# Editing a minibinder against a surface-adhesin protein E-like domain

The target was a surface-adhesin protein E-like domain-containing protein from Acetobacteraceae.

Target sequence: MGYRVVVAVLAAGIACGGMADDARAAQEQPLSPSAHPAANLQKLPPYQNKVNEYIDLASVQVHGTHATAAFIQDFDEEMIRHGLPFASVRFSVVYNCAADTYRTLSYSTWSAHMGTGHRIADGPVPRGEMAVDPSLRDGRRIACSHVAGKHEGDN

Starting binder sequence: MTKEKLREILRLKGIFLKILGFSPKIISLFQKIVFDAVVAYGVFNAKKSAEEKLREAHEERGDISQDDLDELLKFASDTFEALKKYV

All structures and outcomes described here were predicted by computation, and none was measured in an experiment.

## 1. Position 13

Changing binder lysine 13 to tyrosine gave a design that ranked far higher than the start and became the parent, the design on which further edits were made. Lys13, on the binder's first helix, had only grazed target Gly83, whereas the tyrosine lay against target Pro85 and Phe86. The binder also shifted, bringing its Leu12 against target Lys50. An aromatic ring probably suited this largely nonpolar area better than a flexible, charged chain.

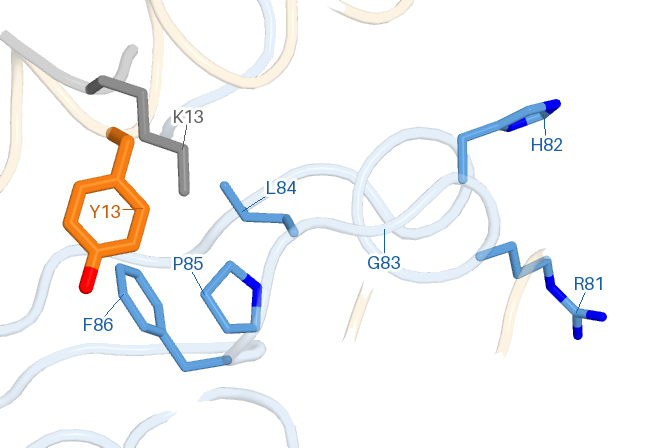
Binder lysine 13 (gray) to tyrosine (orange), with target residues Arg81 through Phe86 in blue. Here and below, any dashes link polar atoms that lie close in one sampled model; the text counts only contacts that most of the models share.

## 2. Positions 19 and 81

Isoleucine 19 to valine, made together with glutamate 81 to isoleucine, ranked higher, and both edits were carried forward. Like the isoleucine before it, binder Val19 rested on target Phe91 and hydrogen-bonded through its backbone to target Thr104. On the binder's fourth helix, Glu81 had lacked a stable partner, while Ile81 met target Ile80. That new hydrophobic contact was a plausible source of the gain, although neither edit was tried alone.

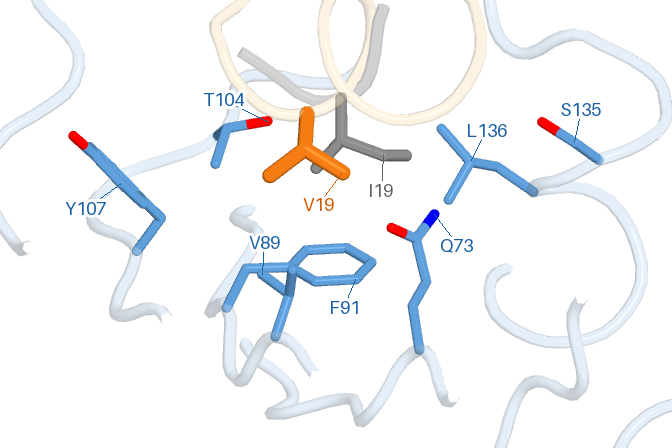
Binder isoleucine 19 to valine, among target Val89, Phe91, Thr104 and Tyr107.

## 3. Positions 22 and 78

With phenylalanine 22 to valine and aspartate 78 to glutamine, the binder ranked lower, so the parent stayed. Binder Phe22 had leaned on target Arg127, which the shorter valine hardly reached. Binder Asp78 had sat against target Ile80 and Arg81 and hydrogen-bonded to the backbone of His82 and Gly83, a role well suited to a short carboxylate. Glutamine kept none of this, and the binder shifted. Either loss could have explained the drop.

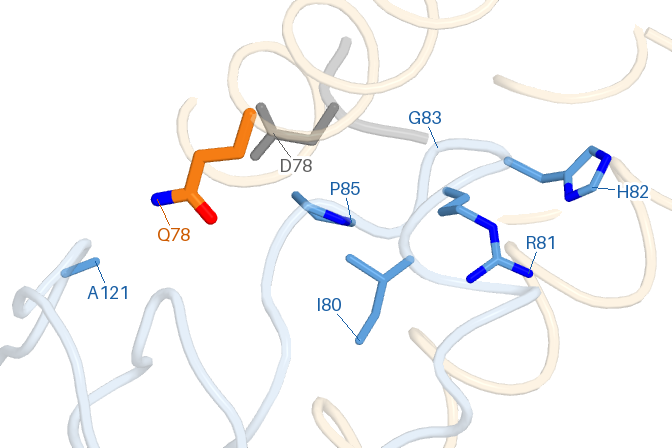
Binder aspartate 78 to glutamine, with target Ile80, Arg81, His82, Gly83, Pro85 and Ala121.

## 4. Position 18

Lysine 18 to tyrosine ranked far lower and was discarded. From the binder's first helix, Lys18 had formed a salt bridge with target Asp133 and a hydrogen bond with target Ser135. Tyrosine still touched the aspartate but made neither bond, and the binder adopted a different pose. This polar patch appeared to favor a positive charge on a long, flexible arm.

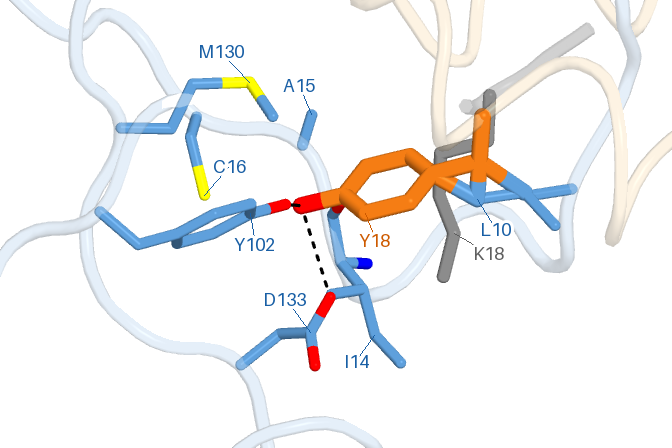
Binder lysine 18 to tyrosine, with the old binder laid onto the new pose near target Tyr102, Met130 and Asp133.

## 5. Positions 12 and 19

The pairing of leucine 12 to phenylalanine with valine 19 to methionine ranked lower and was not kept. Binder Leu12 had nestled among target Lys50, Phe75, Glu77 and Met79. Phenylalanine retained these neighbors and added Val51, while binder Met19 reproduced the valine's contacts. Nearby, binder Arg11 lost its hydrogen bond to the backbone of target Asn49, though binder Glu8 gained a salt bridge with target Lys50. The extra bulk may have disturbed a site that was already well filled.

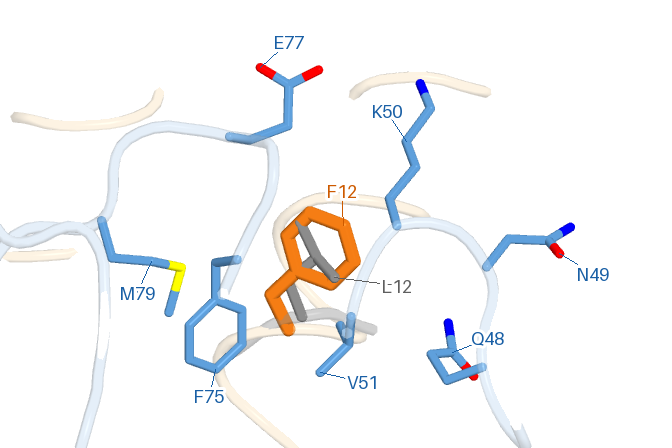
Binder leucine 12 to phenylalanine, with target Lys50, Val51, Phe75, Glu77 and Met79.

## 6. Positions 12 and 15

Leucine 12 to tyrosine plus isoleucine 15 to tyrosine ranked lower, leaving the parent in place. Both rings on the first helix kept the old contacts and reached target Val51 as well. However, binder Arg11 lost its hydrogen bonds to target Gln48 and Asn49, and binder Glu8 came away from target Lys50. As in the previous trial, larger side chains seemed to gain contact at their neighbors' expense.

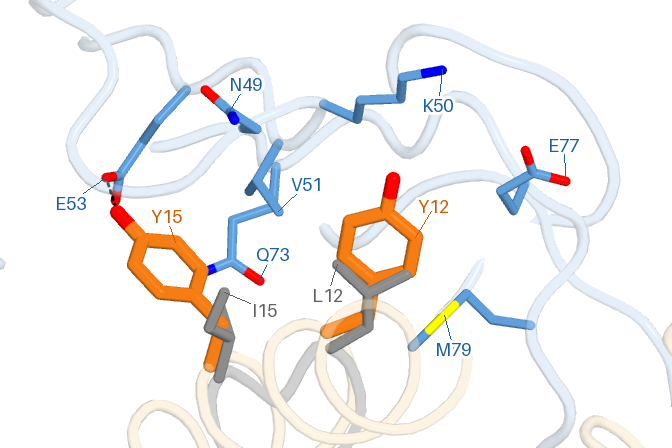
Binder leucine 12 to tyrosine and isoleucine 15 to tyrosine, with target Asn49, Lys50, Val51, Gln73 and Met79.

## 7. Position 11

Changing arginine 11 to tyrosine left the ranking about the same, and the parent was retained. Binder Arg11 had hydrogen-bonded to target Gln48 and to the backbone of Asn49. Tyrosine preserved the interaction with the glutamine but not the asparagine, while binder Glu8 picked up a salt bridge with target Lys50. Either these changes offset each other or the backbone bond mattered little.

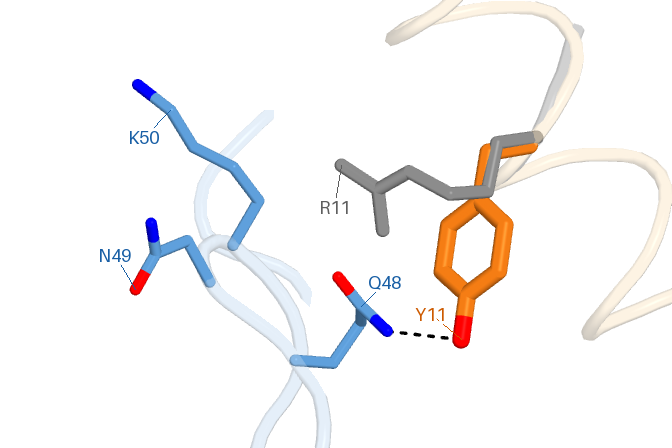
Binder arginine 11 to tyrosine, beside target Gln48, Asn49 and Lys50.

## 8. Position 16

After the edit of phenylalanine 16 to isoleucine, the design ranked far lower and was set aside. Binder Phe16 had reached across the target's strands to Arg81, Phe86, Val89, Tyr107 and Thr109. Of these, isoleucine held only Phe86. The binder shifted, and its Lys5 lost a salt bridge with target Glu77. Since both side chains are hydrophobic, the ring's reach and broad, flat face were probably what this site required.

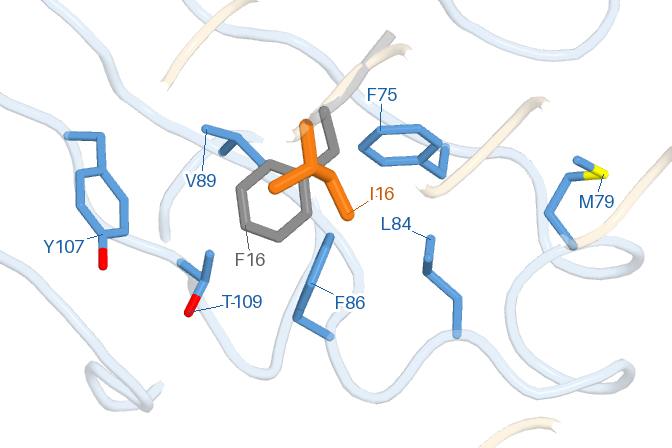
Binder phenylalanine 16 to isoleucine, with target Phe86, Val89, Tyr107 and Thr109.

## 9. Positions 19 and 86

Valine 19 to methionine with tyrosine 86 to arginine ranked about level with the parent, and neither was adopted. Binder Met19 again matched the valine's contacts. Near the binder's end, Arg86 replaced the tyrosine's hydrogen bond to target Glu77 with a salt bridge and also bonded to the backbone of target Glu78. Charged pairs often gain little when they must compete with water. The apparent tolerance of methionine hinted that binder Phe12 had been the costlier edit in trial 5.

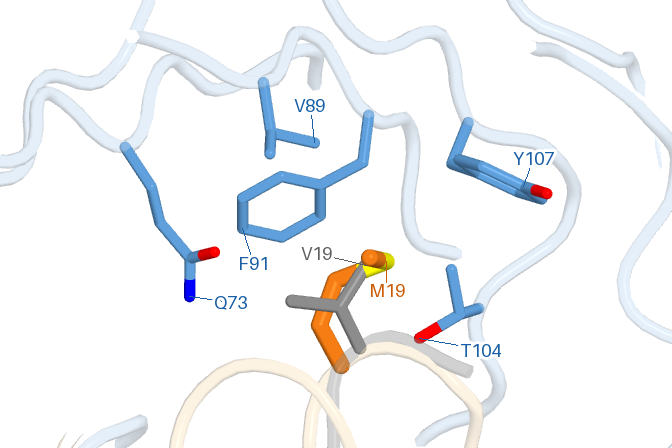
Binder valine 19 to methionine, with target Gln73, Val89, Phe91, Thr104 and Tyr107.

## 10. Positions 23 and 85

A variant carrying serine 23 to methionine and lysine 85 to histidine ranked far lower and was dropped. In the parent, the loop residue Ser23 had only brushed target Met130, and binder Lys85 had formed a salt bridge with target Glu78. The variant could not be placed reliably on the target, so its contacts were unknown. Histidine, shorter and mostly neutral, would be a poor substitute in that bridge, but the fall could not be assigned to either edit.

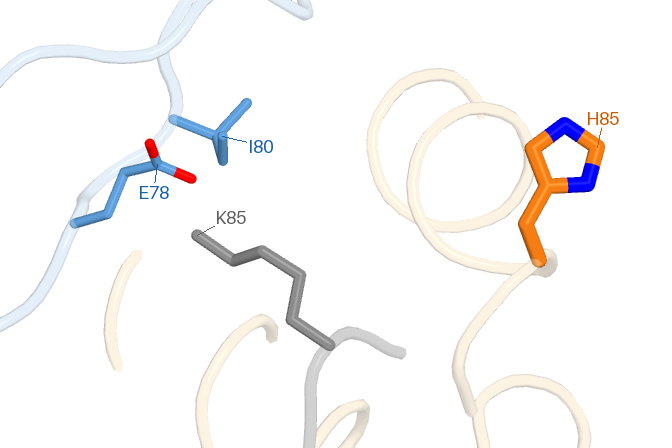
Binder lysine 85 to histidine, with the variant laid onto the parent's pose beside target Glu78 and Ile80.

## 11. Positions 13 and 21

Tyrosine 13 to phenylalanine, combined with glycine 21 to isoleucine, ranked far lower, and the parent stood. In this parent, Tyr13 lay against target Met79 and hydrogen-bonded to the backbone of Ile80, while binder Gly21 skimmed target Val125, Arg127 and Met130. No trustworthy arrangement emerged for the variant. Phenylalanine lacks the tyrosine's hydroxyl, and isoleucine cannot adopt many of the loop shapes open to glycine, so either edit might have done harm.

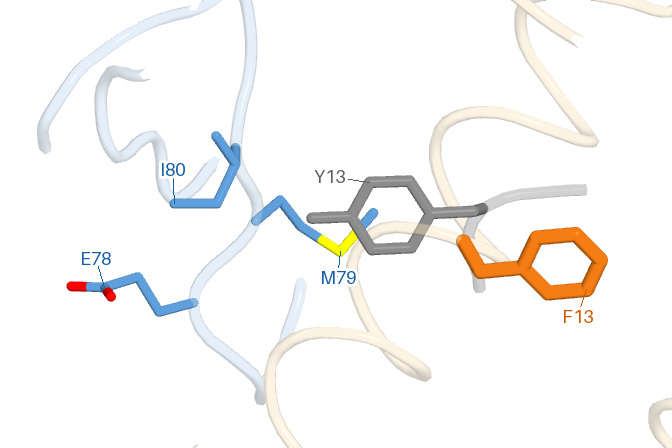
Binder tyrosine 13 to phenylalanine, with the variant laid onto the parent's pose near target Glu78, Met79 and Ile80.

## 12. Position 18

Lysine 18 to phenylalanine ranked lower and was rejected. The ring settled against target Met130, giving up the lysine's bonds to target Asp133 and Ser135. The binder shifted, and its Lys5 switched from target Glu77 to Glu78. Together with trial 4, this suggested that aromatic contact could not replace the lysine's charge pairing and hydrogen bonding.

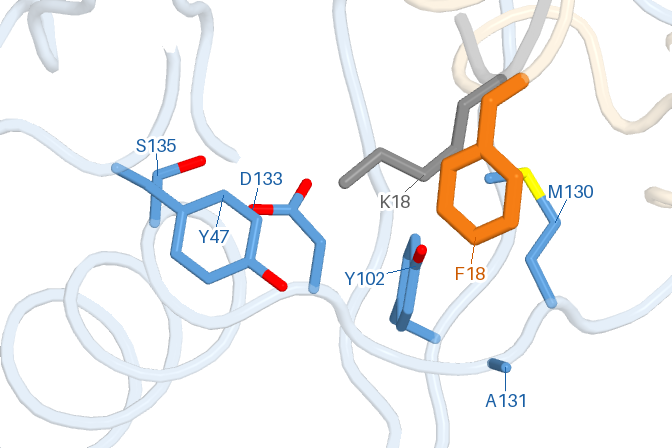
Binder lysine 18 to phenylalanine, with target Tyr102, Met130, Asp133 and Ser135.

## 13. Position 13

On its own, tyrosine 13 to phenylalanine ranked far lower, so the tyrosine remained. Removing the hydroxyl removed the hydrogen bond to the backbone of target Ile80. The ring also left target Met79 without finding another lasting partner, and the binder shifted. The hydroxyl probably held the ring in place, and its loss could have accounted for the large drop in trial 11, leaving the effect of the glycine edit unknown.

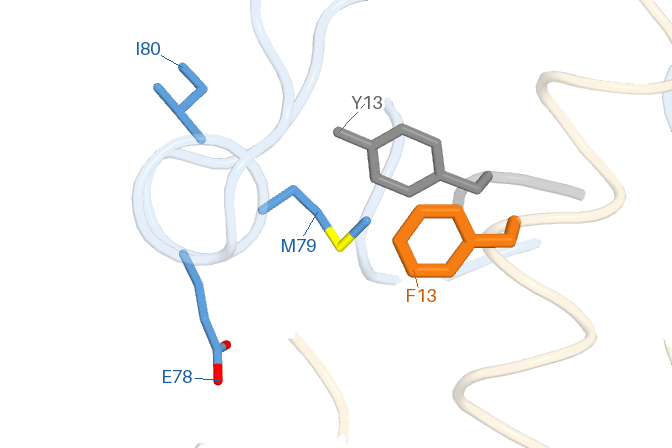
Binder tyrosine 13 to phenylalanine, beside target Glu78, Met79 and Ile80.

## 14. Positions 25 and 75

With lysine 25 to glutamate and phenylalanine 75 to valine, the design ranked higher and became the parent. Neither side chain at position 25, on the binder's second helix, consistently reached the target, and both at position 75, on the fourth, only grazed target Arg81. Elsewhere, binder Val19 gained contact with target Tyr107 and lost its backbone hydrogen bond to target Thr104. The contacts did not explain the improvement.

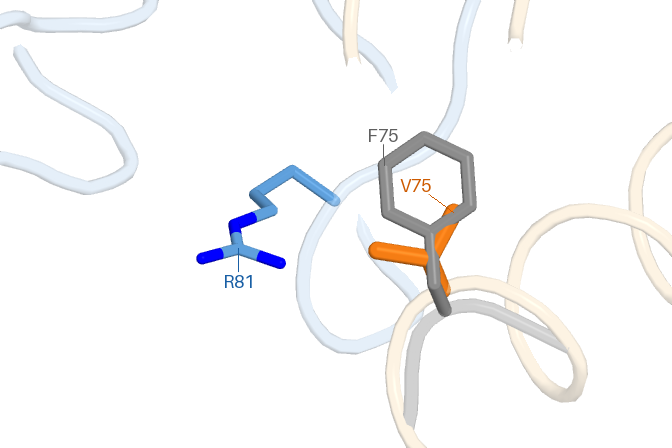
Binder phenylalanine 75 to valine, near target Arg81.

## 15. Positions 11 and 82

Arginine 11 to phenylalanine and alanine 82 to leucine together made no clear difference to the ranking and were not carried forward. Binder Phe11 rested on target Gln48 but could not make the arginine's hydrogen bonds. Binder Leu82 reached target Met79 and Ile80, where alanine had made only faint contact with the latter. A hydrophobic gain may have balanced a polar loss, or both may have been minor.

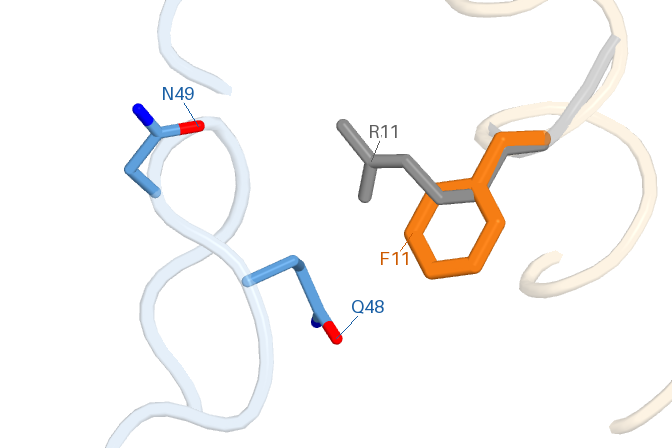
Binder arginine 11 to phenylalanine, with target Gln48 and Asn49.

## 16. Positions 24 and 85

Proline 24 to methionine with lysine 85 to tyrosine ranked on a par with the parent, which was kept. Neither new side chain engaged the target steadily. Binder Pro24 had had little contact to lose, but binder Lys85 had made a salt bridge and a hydrogen bond with target Glu78. Meanwhile, binder Lys18 gained a hydrogen bond to target Tyr102. The bridge looked dispensable, making its loss alone an unlikely explanation for trial 10.

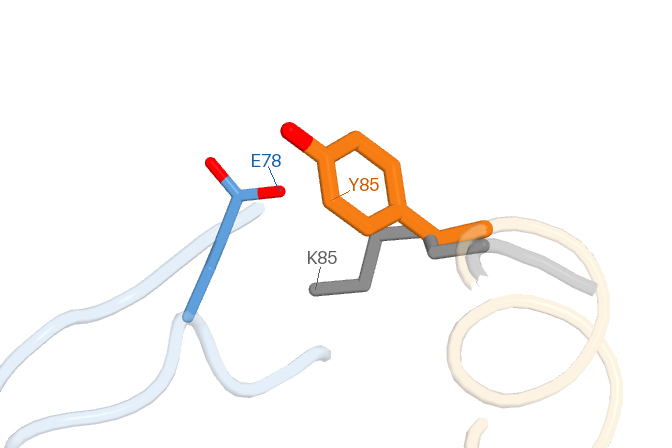
Binder lysine 85 to tyrosine, near target Glu78.

## 17. Positions 67 and 82

After aspartate 67 to serine and alanine 82 to leucine, the ranking was essentially unchanged, and the parent stayed. Binder position 67 remained at the fringe of target Arg127. Binder Leu82 again met target Met79 and Ile80, while binder Leu12 and Val19 lost touch with target Glu77 and Tyr107, respectively. In neither pairing did the added contact at position 82 bring a net benefit.

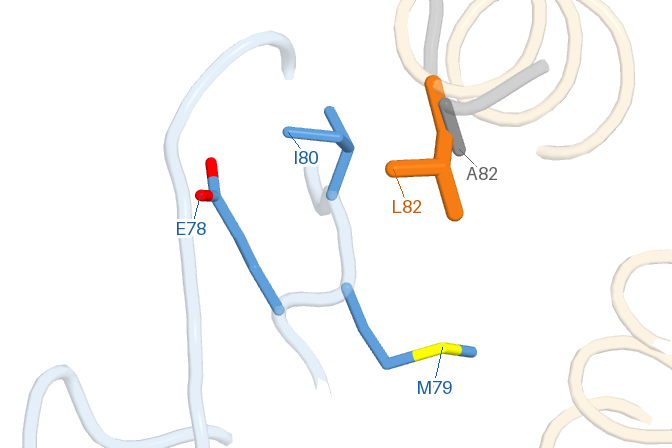
Binder alanine 82 to leucine, with target Glu78, Met79 and Ile80.

## 18. Positions 15 and 86

Isoleucine 15 to alanine alongside tyrosine 86 to phenylalanine ranked about the same, and neither edit was kept. Binder Ile15 had touched target Gln48 and Phe75, whereas alanine met target Val51 and hydrogen-bonded through its backbone to target Gln73. Binder Phe86 lacked the hydrogen bond to target Glu77, and binder Arg11 lost its bonds to target Gln48 and Asn49. Unlike the hydroxyl at position 13, the one at position 86 appeared expendable.

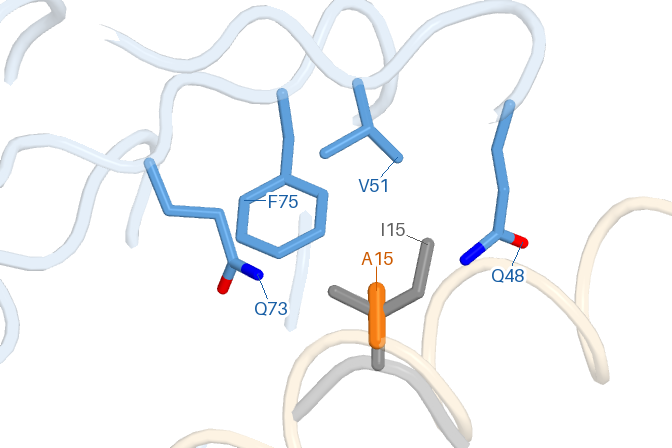
Binder isoleucine 15 to alanine, with target Gln48, Val51, Gln73 and Phe75.

## The resulting design

The best design overall came from trial 14 and ranked far higher than the start. It carried lysine 13 to tyrosine, isoleucine 19 to valine, lysine 25 to glutamate, phenylalanine 75 to valine and glutamate 81 to isoleucine.

Final binder sequence: MTKEKLREILRLYGIFLKVLGFSPEIISLFQKIVFDAVVAYGVFNAKKSAEEKLREAHEERGDISQDDLDELLKVASDTFIALKKYV

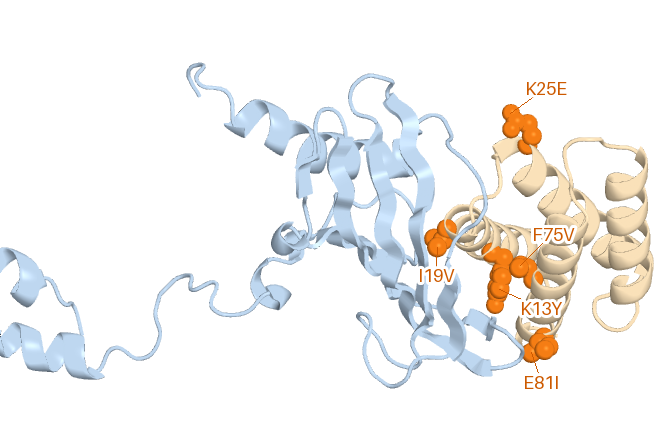
The whole final complex, with the target pale blue, the binder pale orange and side chains that differ from the start as orange spheres.

## What the predictions favored

The clearest preferences lay on the binder's first helix. The predictions favored tyrosine at position 13, with its ring on target Met79 and its hydroxyl bonded to the backbone of Ile80. They also favored a broad aromatic ring at 16, against the strands around target Phe86, Val89 and Tyr107, and a lysine at 18, facing target Asp133 and Ser135.

Paired edits gave less certain support to leucine at binder position 12, valine at 19 (where methionine seemed tolerated) and a hydrophobic residue at 81 beside target Ile80. They likewise favored keeping binder Phe22 and Asp78, and, for unclear reasons, combining Glu25 with Val75. Binder positions 11, 15, 82 and 86 accepted some variation without improvement.

The predictions argued against removing the hydroxyl at 13, shrinking the side chain at 16, trading the charge at 18 for a ring and, more tentatively, crowding position 12 with an aromatic residue.